# Design review: a minibinder against ComA operon protein 2

The starting design was a 79-residue minibinder that lay with its beta strands against ComA operon protein 2 from Actinomycetota. All structures and outcomes here were computed, not measured, with each change judged by the quality of its predicted interface.

Target sequence: MEIDPKNFPRDGFLELLGVEVIDLTPERCEVRLEINDTHHQPYGIVHGGVYCTLAESAASVGAVMAIGGKPAVGMSNHTDFLRSMREGTITAVATPIHVGRSSQLWEVDMTDQEGRKVAQSKVRLFNLPDGVAD

Starting design: SKTVVVFVLLEDGRHFLLRLKVDVVVGKPSEQSVSVDIDDLRVTVTVTVDEDGNVTAVDVEVDGGVPLRRQSYAVWPND

Co-folded model of the target and the binder:
């Protein structure tokens, strides 16, 4: 048995924001963020970019897992902001809509600590060729 | 062989994805282990393969003072 010498690189941006990967299977990625002052836009609510980042991250981690740990890159992120937040916890759950040979489409549902929907995204990714046809 | 991807979550919030190439021979059950050093930790993964060539268990041990919070894995039939 051999370990692939390429561990998945650590995501420094997720670490900077305090995003945790809570659960991961080929069909689901759950990430979580405890809101602090660094997440706020100037008027004191959570910056829209935080939701975009959570969606991108959950979908990207899920997409890599879904294709056997091979690299995939984000190509588009469409995020709807449905409810503002100031504090609490954001949970983002990514599930696949389509996992194809060359591309993937994932849906990300984001909820607050009370289970209320705060954002929703669709994220498209391309599966990078690793010099090997799928 | 088979590809196994292991998700590891530690109690301190760190996570890892480990991609393994597991040797499979139908009719020859096995228990295979590999160790890797990650940061200040030694991570040992043990994979159990049954007589039919199926992966039936994956066990992760982490030595370095930070306990495992969660593990999961998935298996692909091609390397």
């Amino acid at each position: 048995m051999e370990i692939d010498p390429k561990n998945f690189p650590r995501d420094g941006f997720l670490e900077l924001l305090g995003v945790e990967v809570i659960d991961l299977t080929p069909e689901r990625c759950e990430v979580r963020l405890e809101i602090n002052d660094t997440h706020h836009q100037p008027y004191g609510i959570v910056h829209g970019g935080v939701y975009c980042t959570l969606a991108e991250s959950a979908a990207s981690v899920g997409a890599v897992m879904a294709i056997g740990g091979k690299p995939a890159v984000g190509m588009s992120n469409h995020t709807d902001f449905l409810r503002s937040m100031r504090e609490g916890t954001i949970t983002a759950v990514a599930t696949p809509i389509h996992v194809g040979r060359s591309s993937q489409l994932w849906e990300v549902d984001m909820t607050d600590q009370e289970g209320r929907k705060v954002a929703q995204s669709k994220v498209r990714l391309f599966n990078l060729p690793d010099g090997v046809a799928d | 062989s088979k590809t196994v991807v292991v998700f590891v979550l530690l109690e301190d919030g760190r996570h890892f994805l480990l991609r393994l190439k597991v040797d499979v021979v139908v009719g020859k059950p096995s228990e295979q282990s590999v160790s890797v050093d990650i940061d200040d930790l030694r991570v040992t993964v043990t994979v159990t393969v049954d007589e039919d060539g199926n992966v039936t268990a994956v066990d992760v041990e982490v030595d370095g003072g930070v306990p495992l919070r969660r593990q999961s894995y998935a298996v692909w039939p091609n390397d």

The binder's second strand paired with the target's N-terminal segment through backbone hydrogen bonds, from binder Arg19 and Lys21 to target Asp4 and Glu2. Hydrophobic binder side chains gathered around target Met1 and Ile3. The first and sixth strands covered the target's strand at Val21 to Leu24 and the helix end and loop at Met65 to Gly69. Each variant was compared with the parent sequence, the best design up to that point.

Variant 1. Leu17Lys/Arg69Glu changed a second-strand leucine that rested on target Phe8 and Leu24, and a sixth-strand arginine that grazed target Glu20. The pair was predicted to be very harmful, and the binder could no longer be placed reliably. A charge in a hydrophobic patch and an acid beside an acid were both plausible causes.

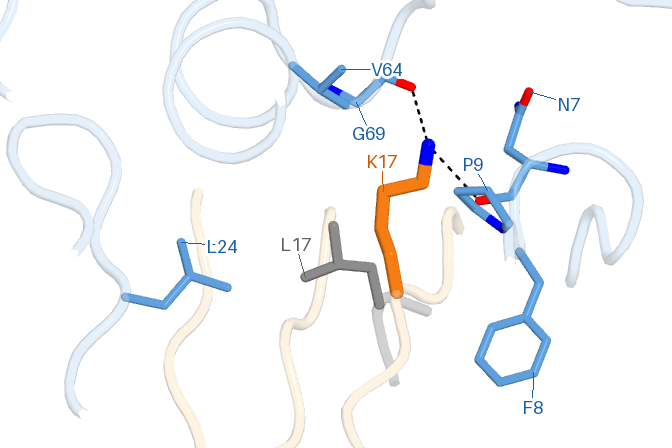
Leu17Lys near target Phe8, Leu24 and Val64, with the old side chain gray, the new one orange and target residues blue. These views use one predicted model apiece and draw its polar contacts as dashes; the discussion ignores those that don't recur across predictions.

Variant 2. Leu9Ser/Trp76Phe shrank a first-strand residue touching target Ile22 and a sixth-strand ring spanning target Pro26 and Met65 to Gly68. The edits were predicted to be harmless but offered no gain, so the parent sequence stayed. Ser9 only brushed target Val21, while Phe76 kept target Pro26, Met65 and Gly68, which may have been enough.

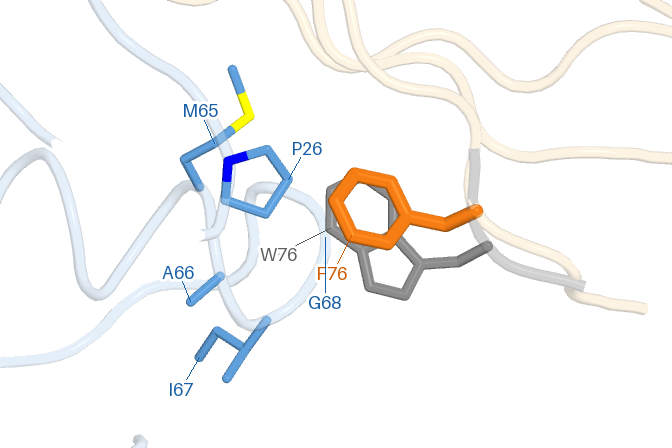
Trp76Phe beside target Pro26 and Met65 to Gly68.

Variant 3. Asp39Glu/Arg70Leu altered two salt bridges, from the binder's loop residue Asp39 to target Arg10 and from its Arg70 to target Asp23. The modelled interface deteriorated sharply, leaving no dependable binding position. Leucine cannot pair with an acid, which made it the likelier cause, although the longer glutamate may also have fitted poorly.

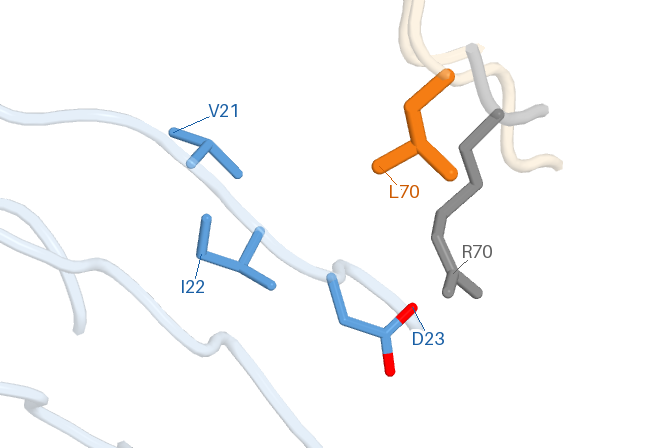
Arg70Leu beside target Val21, Ile22 and Asp23.

Variant 4. Leu9Val/Trp76Ile put beta-branched side chains at the contacts with target Ile22 and with the patch around target Pro26 and Met65. Predicted binding was far weaker, and the placement of the binder became uncertain. Since phenylalanine had been tolerated at position 76, that patch may need a flat ring, but an effect of Val9 could not be excluded.

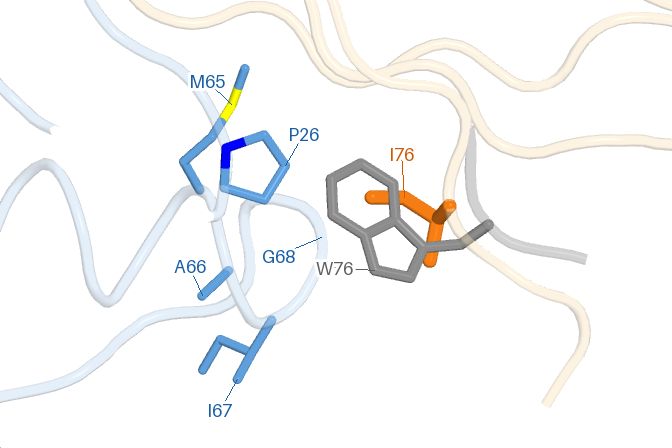
Trp76Ile beside target Pro26 and Met65 to Gly68.

Variant 5. Leu9Phe/Leu20Tyr enlarged the leucine on target Ile22 and the second-strand leucine on target Met1 and Ile3. This was computed to be unfavorable. Tyr20 kept its partners, but Phe9 moved to target Glu20. Binder His15 traded target Val21 for Asp11 and Leu14, and binder Asp23 lost its hydrogen bond to target Met1, suggesting that the added bulk had shifted the binder.

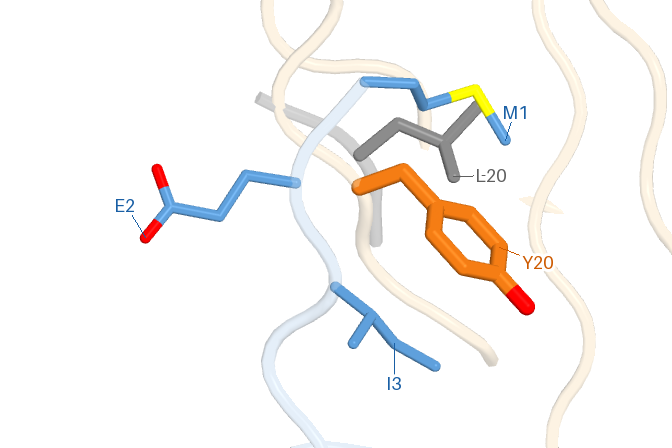
Leu20Tyr beside target Met1, Glu2 and Ile3.

Variant 6. His15Trp/Glu31Ala changed a second-strand histidine touching target Val21 and a third-strand glutamate with no lasting target contact. The modelled interface improved, and this variant became the parent sequence. Trp15 kept target Val21 and also reached Val61, while Ala31 stayed clear of the target. The larger ring probably buried more hydrophobic surface, though neither edit was tested alone.

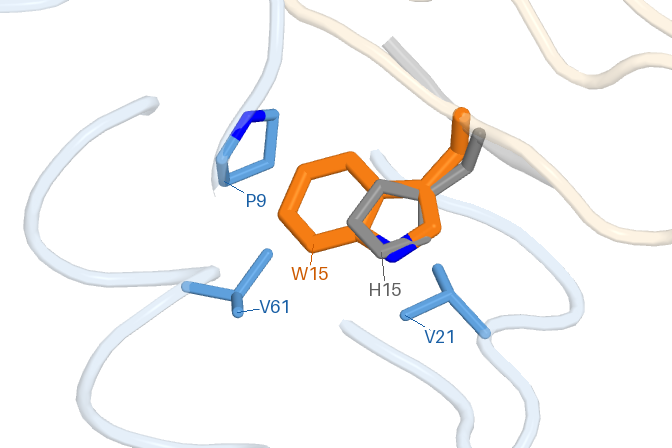
His15Trp among target Pro9, Val21 and Val61.

Variant 7. Leu17Gln/Asp23Ala replaced the leucine on target Leu24 and the binder loop aspartate that hydrogen-bonded to the backbone of target Met1. The edits were expected to reduce affinity greatly. Gln17 made only glancing contacts, including target Leu24, Val64 and Met65, and Ala23 made no lasting ones. As with lysine, a polar group seemed ill suited to position 17, but the lost hydrogen bond may also have mattered.

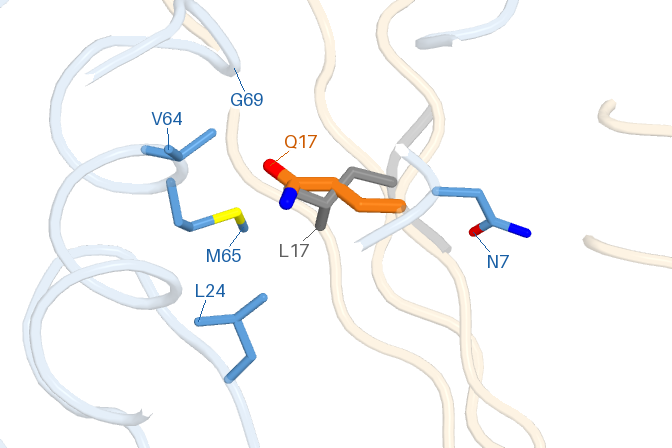
Leu17Gln near target Asn7, Leu24, Val64 and Met65.

Variant 8. Trp15Phe/Asp39Gly reduced the ring on target Val21 and Val61 and removed the acid paired with target Arg10. Predicted binding was weaker. Phe15 held both valines and also touched target Phe8, whereas Gly39 lost contact. The missing salt bridge, or a more flexible loop, was therefore the more apparent explanation.

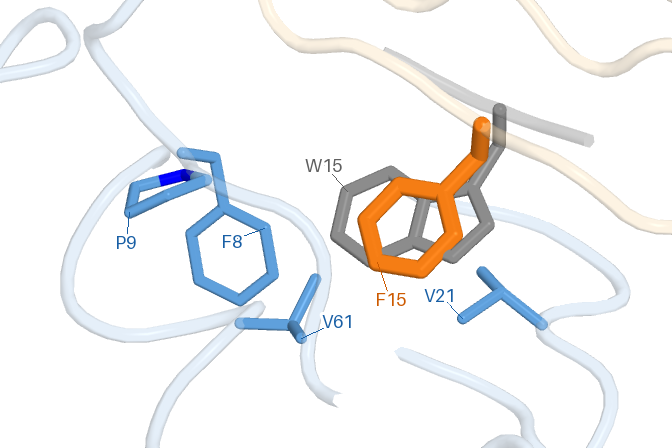
Trp15Phe among target Phe8, Val21 and Val61.

Variant 9. Leu9Ser/Trp76Phe was applied to the parent sequence carrying Trp15 and Ala31, in which Leu9 touched target Ile22 and Trp76 touched target Pro26, Met65, Ala66 and Gly68. The pair was predicted to be helpful and was carried forward. Ser9 lightly met target Val21 and Ile22, and Phe76 lay on target Ala66 and Gly68. Binder Phe7 gained contact with target Ile22, and binder Arg69 formed a salt bridge with target Glu20. The same edits had been neutral in variant 2, so the smaller side chains may have let the binder settle better only in this background.

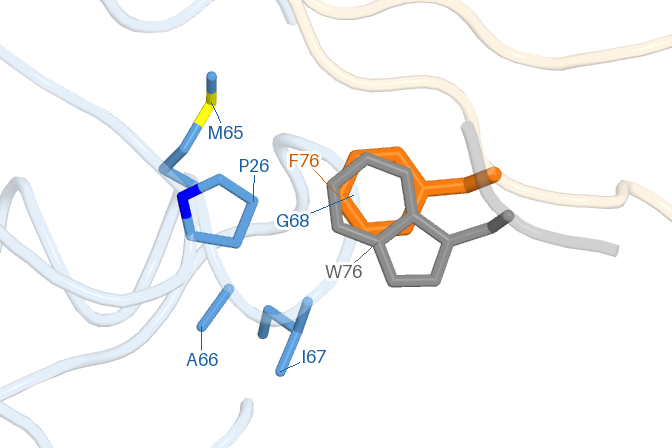
Trp76Phe beside target Pro26, Met65, Ala66 and Gly68.

Variant 10. Leu17Ile/Arg69Gly reshaped the side chain on target Phe8 and Leu24 and removed the one paired with target Glu20. The result was computed to be unfavorable. Ile17 kept both partners, but the salt bridge disappeared, and binder Trp15, Arg19 and Leu20 lost packing against target Val61, Asp4 and Met1, respectively. Either the lost charge or the altered branching could have loosened the fit.

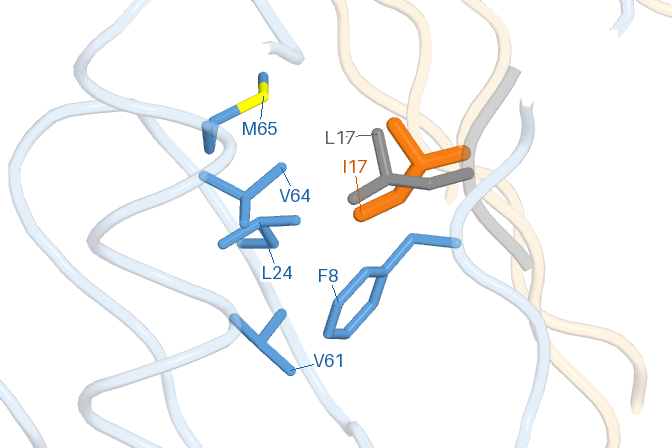
Leu17Ile among target Phe8, Leu24, Val61 and Met65.

Variant 11. Phe7Asn/Lys21Asn changed the first-strand ring covering target Val21 to Leu24 and the lysine whose backbone paired with target Glu2. The modelled interface deteriorated severely. Asn21 kept the backbone bond, but Asn7 reached only target Leu24. Binder Arg70 lost its salt bridge, and binder Arg14 came close to the like-charged target Arg10. The ring had probably anchored the binder along this target strand.

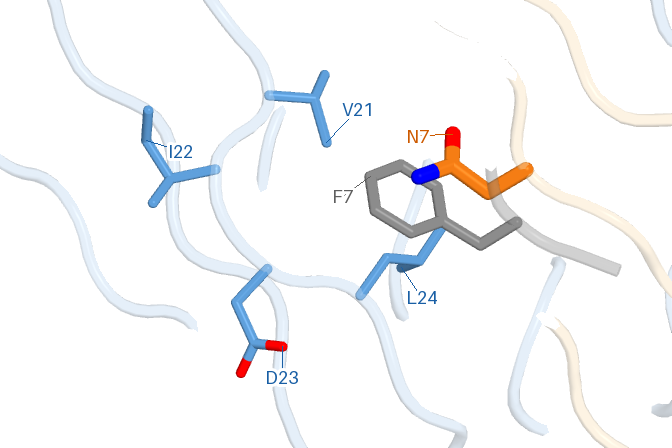
Phe7Asn beside target Val21 to Leu24.

Variant 12. Val5Thr/Ala74Leu altered a first-strand valine against target Met65, Gly68 and Gly69 and a sixth-strand alanine against target Pro26. A large drop in affinity was predicted. Thr5 hydrogen-bonded to the backbone of target Gly68, while binder Arg19 lost its own bond to that residue. Leu74 added target Met65, but binder Phe76 moved from target Ala66 toward Ile67. The new contacts seemingly displaced better ones in a tight space.

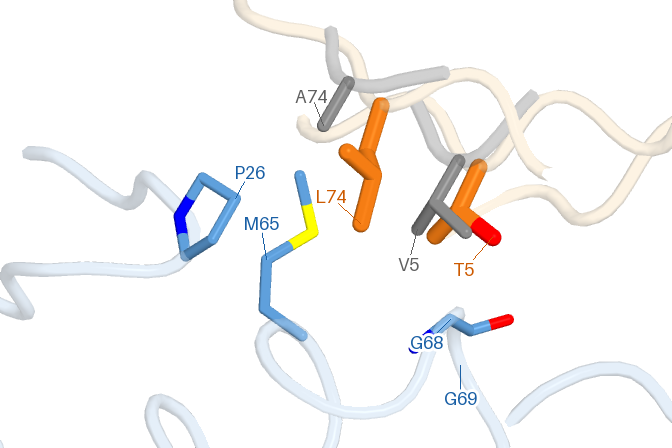
Val5Thr/Ala74Leu near target Pro26, Met65, Gly68 and Gly69.

Variant 13. Leu18Gln/Leu20Lys made two second-strand leucines polar, the first of which grazed target Asn7 while the second rested on target Met1 and Ile3. These edits were predicted to be harmful. Neither new side chain held a contact, and binder Arg19, between them, lost its backbone bond and salt bridge to target Asp4. Hydrophobic packing apparently supported the strand pairing.

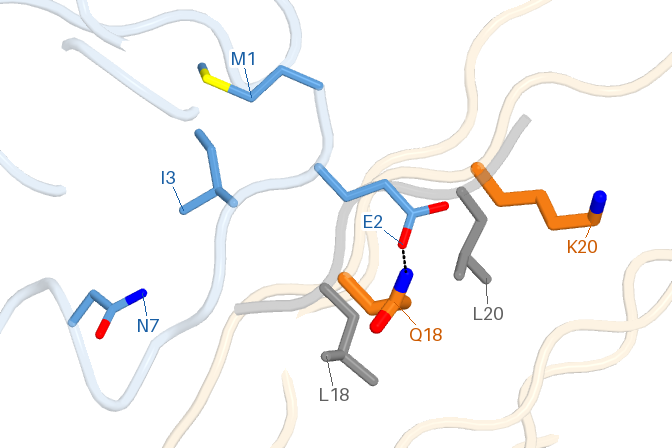
Leu18Gln/Leu20Lys near target Met1, Glu2, Ile3 and Asn7.

Variant 14. Lys21Arg/Leu68Ile made conservative changes at the residue paired with the backbone of target Glu2 and at a loop residue with no lasting target contact. Predicted binding was stronger, and both edits entered the parent sequence. Arg21 kept the same backbone bond and Ile68 remained off the target, so their contacts did not explain the gain.

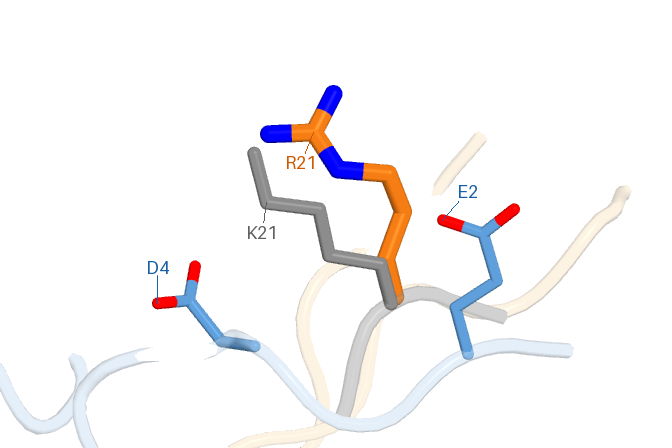
Lys21Arg near target Glu2 and Asp4.

Variant 15. Ser9Leu/Arg21Lys restored two starting residues, replacing a serine that now hydrogen-bonded to the backbone of target Val21 and the arginine paired with target Glu2. The reversal was expected to reduce affinity. Lys21 kept the backbone bond. Leu9 returned to target Ile22, while binder Phe7 lost that contact and binder Arg69 lost its salt bridge. This mirrored variant 9 and suggested that serine made room for both, although Arg21 may have contributed independently.

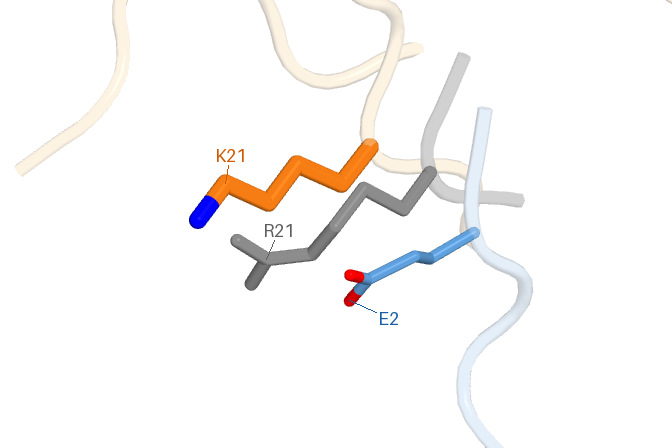
Arg21Lys beside target Glu2.

Variant 16. Val36Gly/Arg70Tyr removed a third-strand side chain touching target Ile3 and replaced the arginine paired with target Asp23. The combination was computed to be strongly unfavorable. Gly36 scarcely reached target Ile3, and Tyr70 offered target Asp23 a hydrogen bond in place of the salt bridge. Binder Arg19 also approached the like-charged target Lys70. As in variant 3, losing the arginine was a plausible cause, though glycine may also have destabilized the strand.

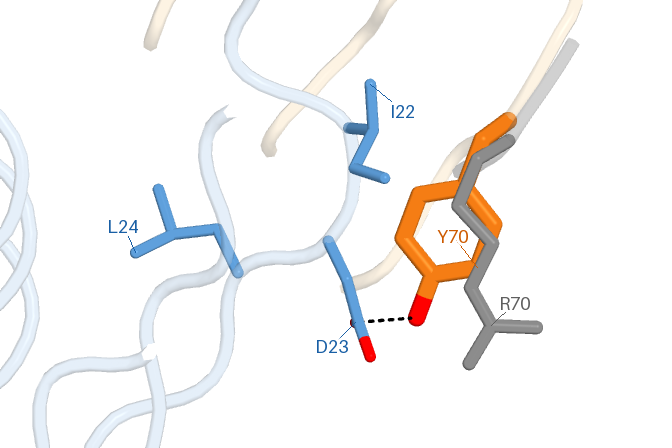
Arg70Tyr beside target Ile22, Asp23 and Leu24.

The best design was variant 14, carrying Leu9Ser/His15Trp/Lys21Arg/Glu31Ala/Leu68Ile/Trp76Phe. Its modelled interface was confidently predicted and far better than that of the starting design.

Final design: SKTVVVFVSLEDGRWFLLRLRVDVVVGKPSAQSVSVDIDDLRVTVTVTVDEDGNVTAVDVEVDGGVPIRRQSYAVFPND

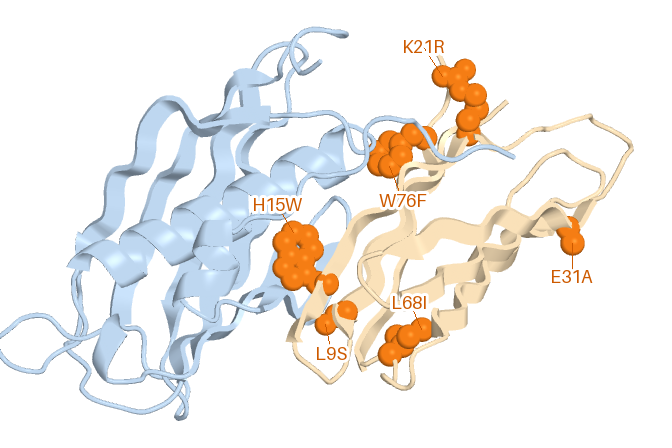
The final complex, with the target pale blue, the binder pale orange and side chains that differ from the start as orange spheres.

Because edits came in pairs, the preferences at single positions remained inferences. The predictions favored a second strand paired with target Glu2 and Asp4 through arginines at positions 21 and 19, with binder Leu20, Val22, Val34, Val36 and Val47 enclosing target Met1 and Ile3. In the hydrophobic center, they favored Phe7 along target Val21 to Leu24, Trp15 reaching target Val61, and Leu17 on target Phe8 and Leu24. Near the helix end, the preferred residues were compact Val5 and Ala74 and an aromatic ring at position 76. A small serine suited position 9 once Trp15 and Ala31 were present.

Around the rim, the predictions favored salt bridges from binder Asp39, Arg69 and Arg70 to target Arg10, Glu20 and Asp23, respectively. They argued against removing those charges, placing polar side chains at positions 5, 7, 17 or 20, and adding bulk at positions 9, 20 or 74.